Designing a nanobody against a Clostridium phage head closure protein

How does a binder cover a surface where oily side chains lie among charged and polar ones? This site on the phage head closure protein from Clostridium is built mostly from strands and poses that problem. Burying hydrocarbon tends to favor association, but charges and backbone groups that lose their water need new partners.

The target sequence is: MNPGILNKKVSLLTFLEEKNEVEDTVLKLKEIKNKVYARIEPLRGKEYLENKKTEAEQIYKVTIRYRKGINTDMFIKYKDKLLNINTVINPYEANERLEIMCTQKVENNE

The starting binder, a nanobody (VHH), is: DVQLVESGGGVVQPGGSLRLSCVASGYTDGILLSGWYRQAPGKEREKVAHIFRKGSTLYADSAKGRFTISRDESKNTVYLQMNSLRPEDTAAYYCRAFFLGSQDFYWGQGTLVTVSS

This is the structural model for those sequences.
């Protein structure tokens, strides 16, 4: 099924255990998949309703083809933006696509 | 100048309890992951517990059932409630957290826990 236009590329990131420079096993934020095609739709409702300076959140709806293993402890990276995954929706449980509601914290000005 | 400061360590008898606190300060917008590590003398530092921004938790096998990680976002504080303490829990305990603003991890200085009769 063609779920619409997925013409942006994103990466999926999660925290994984790795050894650091002093041989401690610690969690690090690691890219687990790259070149994931996505549709990215910025939504403005929350930012407008909040109307706050440094606490504004930018809301994104990110649509990708269905895949297992996506959860809200993960992140989506698009260019230099690191997006928090808030909700993962499998419409009608059809396993065709995922609609992922994400947020990015932004500063109000310079 | 992000800073993590641990407290609550001390000396306690076997079977006792302690609550560790880690207070974050500086440019602390958005802690995505916080956790506790520990290092006993002569051993490697090991994971104890983690809590994610959304509230899910992970525990080391040695901590399950005895330790509880929690946080108070209004105070930028993460806690480790340690119950049923044993001599093998003796270690320096370190807070570690990932901050969204800096997109980097920071360590606390550590707080010492000693469990002895």
């Amino acid at each position: 099924m063609n779920p619409g236009i997925l013409n942006k590329k994103v990466s999926l990131l999660t925290f994984l255990e790795e050894k650091n420079e002093v041989e401690d096993t610690v969690l690090k934020l690691k890219e687990i998949k790259n070149k994931v095609y996505a549709r990215i739709e910025p939504l403005r409702g929350k930012e407008y309703l909040e109307n706050k300076k440094t606490e504004a959140e930018q809301i994104y709806k990110v649509t990708i083809r269905y895949r297992k293993g996506i959860n809200t402890d993960m992140f989506i990276k698009y260019k230099d933006k690191l997006l928090n995954i808030n909700t993962v929706i499998n419409p009608y449980e059809a396993n065709e696509r995922l609609e992922i509601m994400c947020t990015q914290k932004v500063e109000n000005n310079e | 100048d992000v800073q993590l400061v641990e407290s609550g360590g001390g000396v306690v008898q076997p079977g006792g309890s302690l609550r560790l606190s880690c207070v974050a300060s500086g440019y602390t917008d958005g802690i995505l992951l916080s956790g506790w590590y520990r290092q006993a003398p002569g051993k490697e530092r090991e994971k104890v517990a983690h809590i994610f921004r959304k509230g899910s938790t992970l525990y080391a096998d040695s901590a399950k059932g005895r330790f509880t990680i929690s946080r108070d976002e209004s105070k930028n504080t993460v806690y480790l409630q340690m119950n049923s303490l044993r001599p093998e829990d003796t270690a320096a305990y370190y807070c570690r957290a990932f901050f969204l603003g800096s997109q980097d991890f920071y360590w606390g200085q550590g707080t010492l826990v000693t469990v002895s009769s």

Every structure and binding outcome described here is computed, and none is measured. Residues are numbered sequentially along each chain, without an antibody numbering scheme. Each round makes substitutions in the current lead, the best design so far, and is judged against it.

1. What does F105D do in the binder's CDR3 loop? It is predicted to be harmful, and the starting design remains the current lead. The phenylalanine rests against target F15, L27 and K28, whereas the aspartate variant cannot be placed reliably on the target. A short, charged side chain is probably a poor match for this largely hydrocarbon patch.

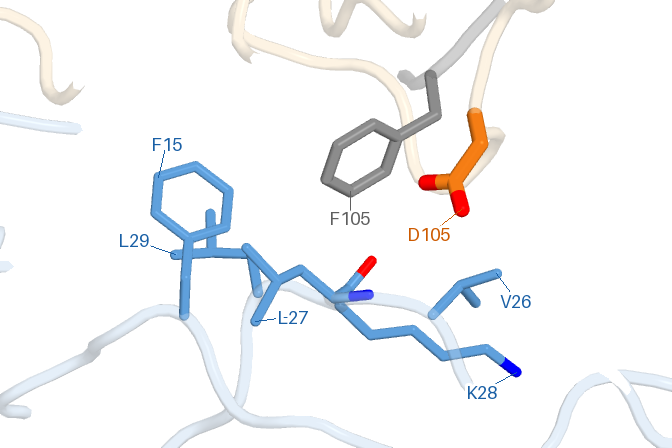
F105D is overlaid on the earlier design's pose, with the old side chain in gray, the new one in orange and target residues including F15, L27 and K28 in blue. Each close-up shows one of several predicted models, with close polar atoms joined by dashes; the text counts only contacts that most of the models share.

2. How does a larger aromatic side chain, F105W, fare at the same position? It underperforms in silico and is dropped. The phenylalanine's contacts with target F15, L27 and K28 give way to an uncertain binding arrangement. Aromatic character alone seems insufficient, perhaps because the double ring does not fit the available space.

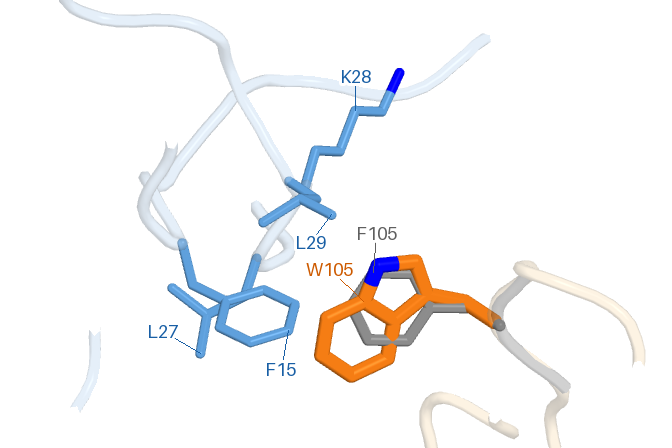
F105W is overlaid on the earlier design's pose beside target F15, L27, K28 and L29.

3. What follows when L32G removes a side chain from CDR1? Predicted affinity is much higher, and this variant becomes the current lead. Leucine lies against target F15 and F75, while glycine only grazes F15. Elsewhere, binder R53 gains a hydrogen bond to the backbone of target I85, and binder L100 now meets target F75. Removing bulk or freeing the backbone may let neighboring loops settle better, outweighing the local loss.

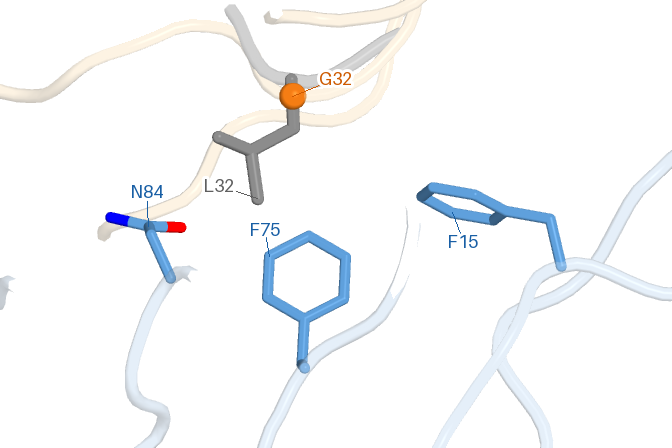
L32G is shown with target F15, F75 and N84.

4. What is the effect of K54F+L100R, in CDR2 and CDR3? The pair is computed to be highly unfavorable and is discarded. In the current lead, binder K54 touches target N86, and binder L100 covers target F75 and N84; the variant has no dependable placement. Putting a ring beside a polar residue and a charge beside a ring could each be costly, but their effects cannot be separated here.

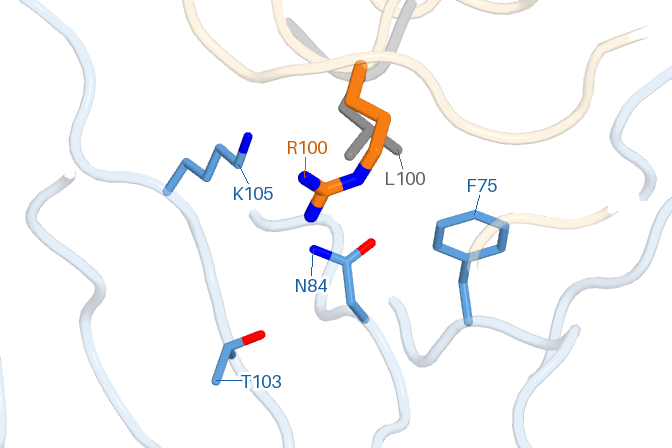
L100R is overlaid on the earlier design's pose near target F75, N84, T103 and K105.

5. How does the CDR3 combination R96K+F105L compare? It is a far poorer predicted binder, so neither substitution is kept. Binder R96 lies along target V26 and hydrogen-bonds to the L27 backbone, while binder F105 contacts target F15, L27 and K28. With both replaced, the modelled complex is unreliable. Preserving charge at one position and hydrophobicity at the other apparently falls short, though either change could be responsible.

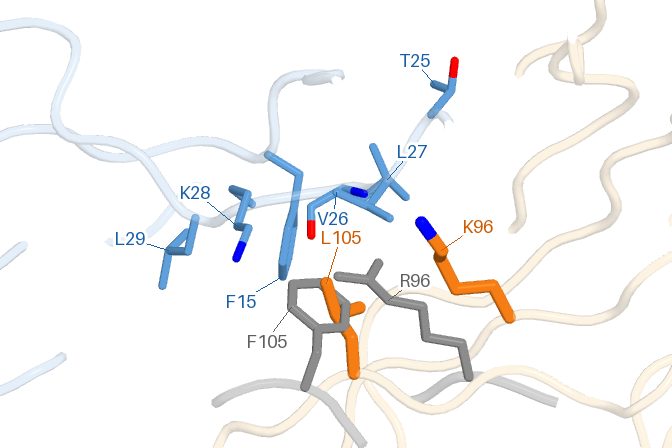
R96K+F105L is shown with target F15 and the stretch from T25 to L29.

6. What happens when R96M puts an uncharged chain in CDR3? Predicted affinity is much lower, and arginine stays. Methionine touches target L27 but gives up arginine's contact with V26 and its hydrogen bond to the L27 backbone. Binder framework residue Y37 also loses its hold on target V26 and the L27 backbone, and binder R45 loses its salt bridge to target D24. The arginine thus seems to help align this whole strand against the nanobody.

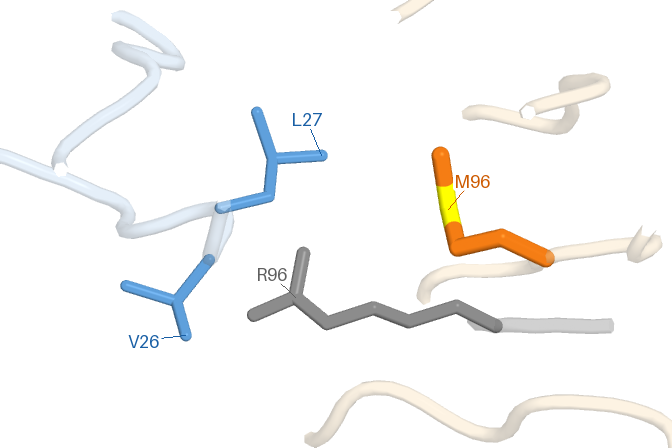
R96M is shown beside target V26 and L27.

7. What comes of exchanging a CDR3 ring for a small branched side chain with F98V? The variant underperforms severely in silico and is set aside. Binder F98 spans target F15, L29 and L82, and no trustworthy arrangement emerges with valine. Although still hydrophobic, valine is probably too short to bridge these residues.

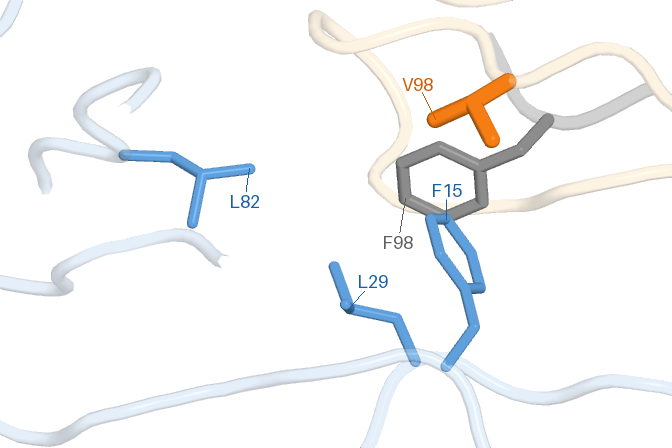
F98V is shown among target F15, L29 and L82.

8. Does adding a hydroxyl group through F105Y matter? It is predicted to be very harmful, and the current lead keeps phenylalanine. The original ring sits against target F15, L27 and K28, but the tyrosine variant's position is uncertain. The hydroxyl may crowd the site or be buried without a partner, consistent with a patch that is selective about both shape and polarity.

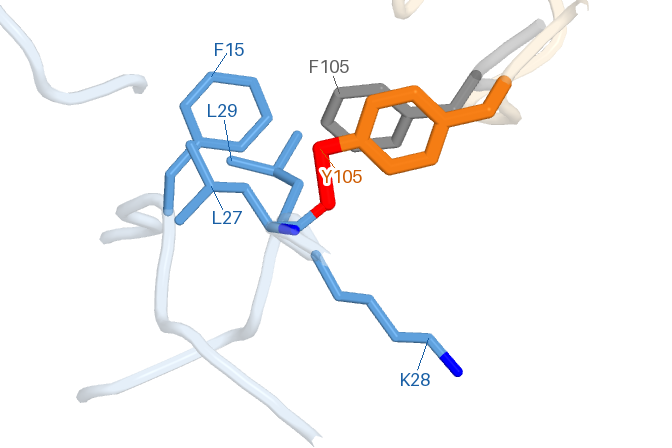
F105Y is shown with target F15, L27, K28 and L29.

9. How does the binder respond to L33I+R53Y, in CDR1 and CDR2? Its predicted affinity is lower, and the pair is not retained. Isoleucine keeps leucine's contact with target F15 but loses L27. Tyrosine still leans on target N84, yet lacks arginine's hydrogen bonds to N86 and the I85 backbone. Either the thinner hydrophobic contact or the missing polar bonds could account for the decline.

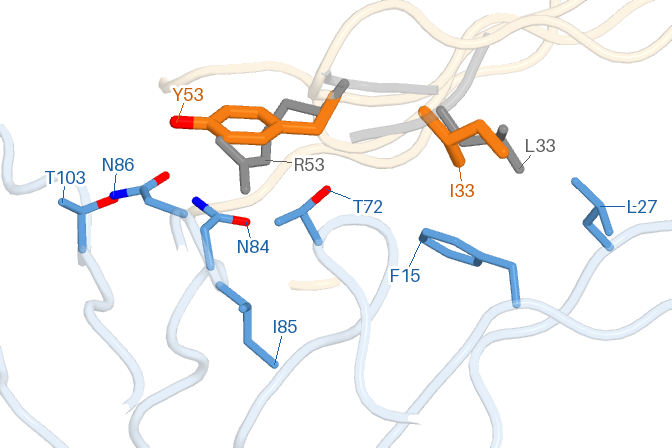
L33I+R53Y is shown with target residues including F15, L27, N84, I85 and N86.

10. What results from D29N+S56R, which makes CDR1 and CDR2 more positive? This variant outperforms the current lead in silico and replaces it. At binder position 56, serine's hydrogen bond to target D73 becomes a salt bridge from arginine. Binder residue 29 stays peripheral, brushing target K105 before and both E55 and K105 afterward. Binder R53 also gains a hydrogen bond to target N84, and binder F98 reaches target F75. The new charge pair is a plausible contributor, but neither substitution is tested alone.

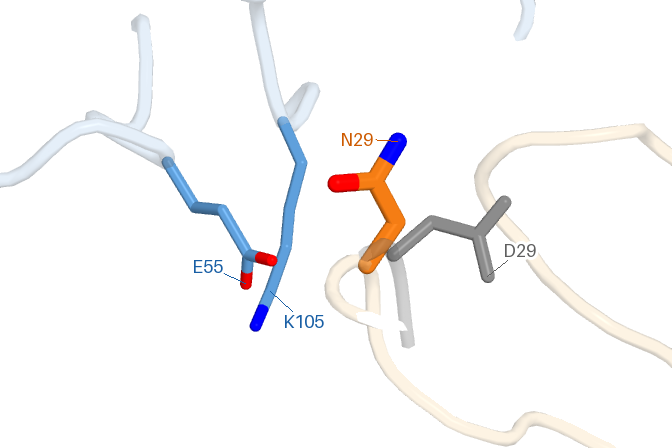
D29N is shown near target E55 and K105.

11. Where does the CDR2 pair R53K+K54S leave the design? It is predicted to be harmless but brings no clear gain, so the current lead stands. Like arginine, binder K53 engages target N84 and the I85 backbone, though it trades a hydrogen bond to N86 for one to the T72 backbone. Binder K54 only skims target T72 and N86, whereas serine hydrogen-bonds to target D73 through both backbone and side chain. These alternative polar networks appear roughly equivalent.

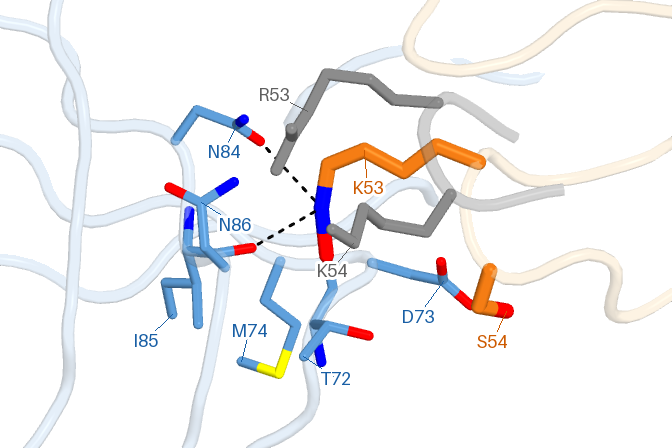
R53K+K54S is shown with target T72, D73, M74, N84, I85 and N86.

12. What does adding a CDR3 side chain with G101L do? It is predicted to be helpful and joins the current lead. Glycine makes no lasting contact, while leucine settles against target V106 and E107. Binder N29 also gains a hydrogen bond to the backbone of target V106, and binder L100 adds contact with target K105. Leucine probably extends the interface by covering valine and the hydrocarbon part of glutamate.

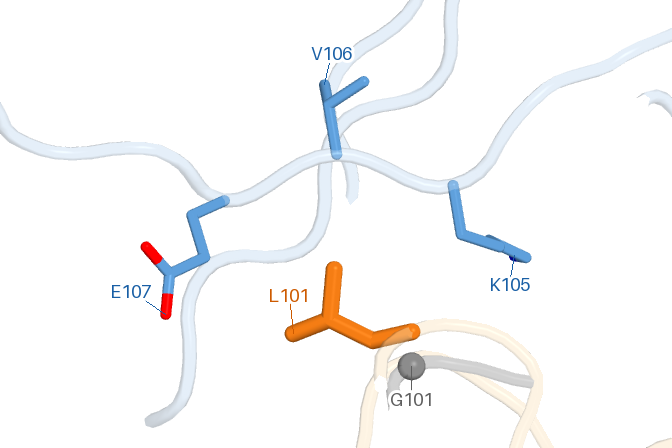
G101L is shown beside target K105, V106 and E107.

13. What if F98V+L100G trims CDR3 at two positions? The result is a much poorer predicted binder and is not carried forward. Binder F98 now contacts target F15, L29, F75 and L82, and binder L100 contacts target F75, N84 and K105. The trimmed variant finds no convincing placement, plausibly because so much hydrophobic surface is gone. Since F98V alone is computed to be very unfavorable in round 7, the separate cost of L100G remains unknown.

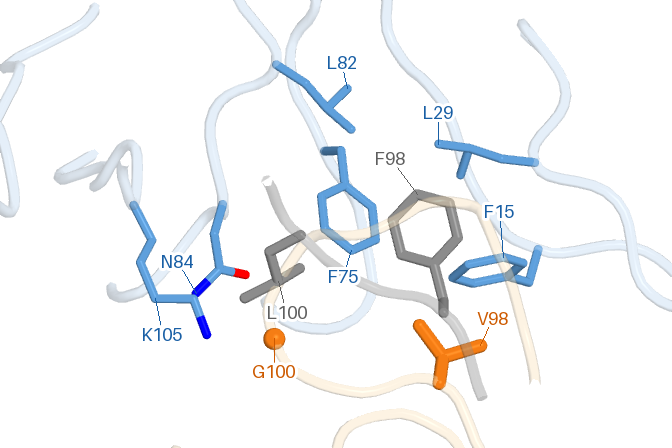
F98V+L100G is shown with target F15, L29, F75, L82, N84 and K105.

14. How does R96K behave by itself? It is computed to be unfavorable, and arginine is retained. Lysine preserves the hydrogen bond to the backbone of target L27 but loses contact with V26. Meanwhile, binder R45 exchanges its salt bridge with target D24 for a backbone hydrogen bond. Taken with R96M, this suggests that arginine's broad, flat end supplies both hydrogen bonding and a fit against target V26, which neither replacement combines.

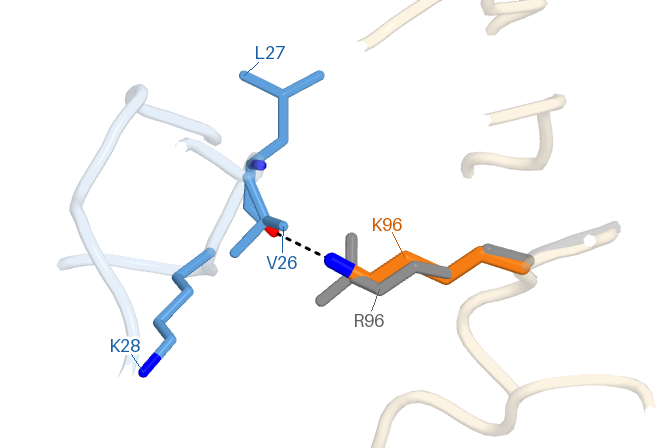
R96K is shown with target V26, L27 and K28.

15. Does replacing a CDR2 ring through F52L change the picture? Predicted affinity is about the same, and the current lead is unchanged. Phenylalanine touches target F15 and D73, whereas leucine reaches only D73, and binder F98 loses contact with target F75. These lost contacts seem to contribute little in this setting.

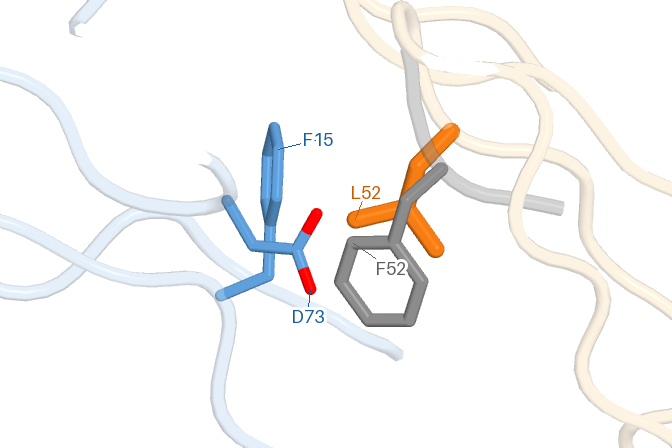
F52L is shown beside target F15 and D73.

16. What is the outcome of F105I, which places a branched aliphatic chain in CDR3? It underperforms by a wide margin in silico and is rejected. Phenylalanine's fit against target F15, L27 and K28 has no reliable counterpart in the variant. Hydrophobicity alone appears inadequate, and the replacements tried here together suggest a need for a flat, nonpolar ring of this particular size.

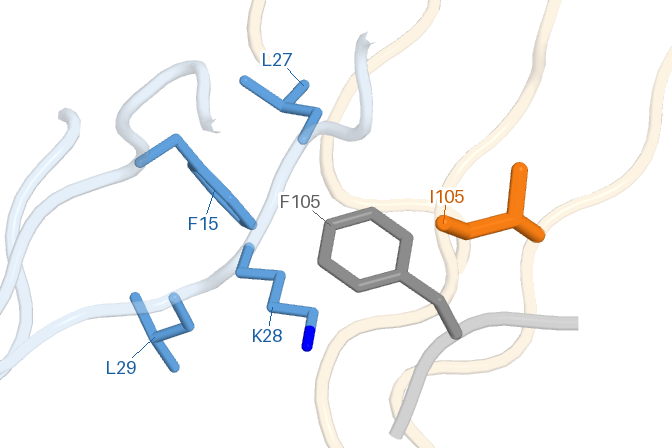
F105I is shown with target F15, L27, K28 and L29.

17. What does enlarging a CDR1 aromatic residue with Y27W do? The substitution is computed to be neutral and is not adopted. Neither tyrosine nor tryptophan at binder position 27 keeps a persistent contact with the target, which probably explains the indifference.

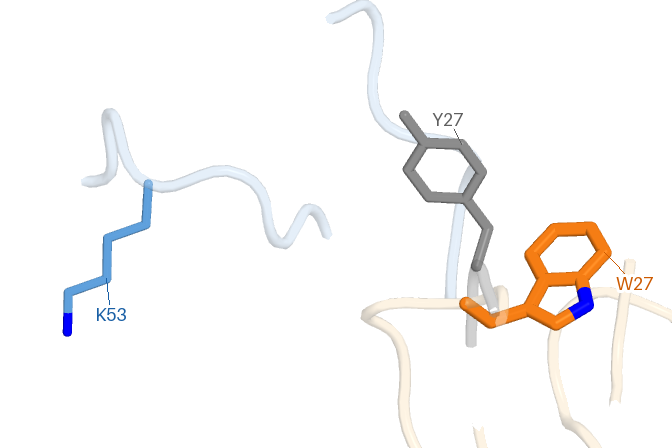
Y27W is shown with target K53.

The best design overall carries D29N+L32G+S56R+G101L and is a far better predicted binder than the starting nanobody, with a confidently modelled interface. Its sequence is: DVQLVESGGGVVQPGGSLRLSCVASGYTNGIGLSGWYRQAPGKEREKVAHIFRKGRTLYADSAKGRFTISRDESKNTVYLQMNSLRPEDTAAYYCRAFFLLSQDFYWGQGTLVTVSS

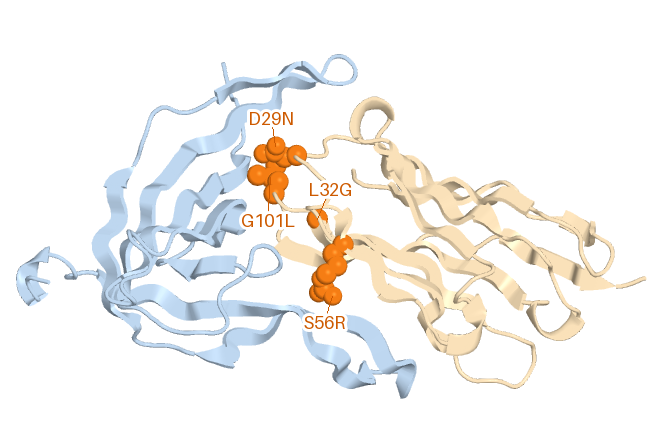
The whole final complex is shown with the target in pale blue, the binder in pale orange and the side chains that differ from the start as orange spheres.

What, then, does this target want from a binder? The predictions favor phenylalanine at binder positions 98 and 105, covering the hydrophobic surface around target F15, L27, L29 and L82. They also favor arginine at binder position 96, which joins framework Y37 in holding target V26 and the L27 backbone. Nearby, binder R45 and K47 form salt bridges with target D24 and E17, although these framework residues are never varied.

Around that core, the predictions favor glycine over leucine at binder position 32, and leucine over glycine at 101, where it reaches target V106 and E107. Binder L100 and L33 add hydrophobic contact, but are changed only alongside other residues. CDR2 appears to suit polar side chains: a long, positive hydrogen-bond donor at 53 facing target N84 and I85, and arginine at 56 facing target D73, the latter favored in combination with binder N29. Binder positions 27 and 52 tolerate the replacements tried, and the pair R53K+K54S is also tolerated.

The predictions argue against shrinking binder F98, replacing R96 even with lysine, or altering the size, shape or polarity of F105. At these central positions, a chemically similar side chain is not enough to preserve predicted affinity.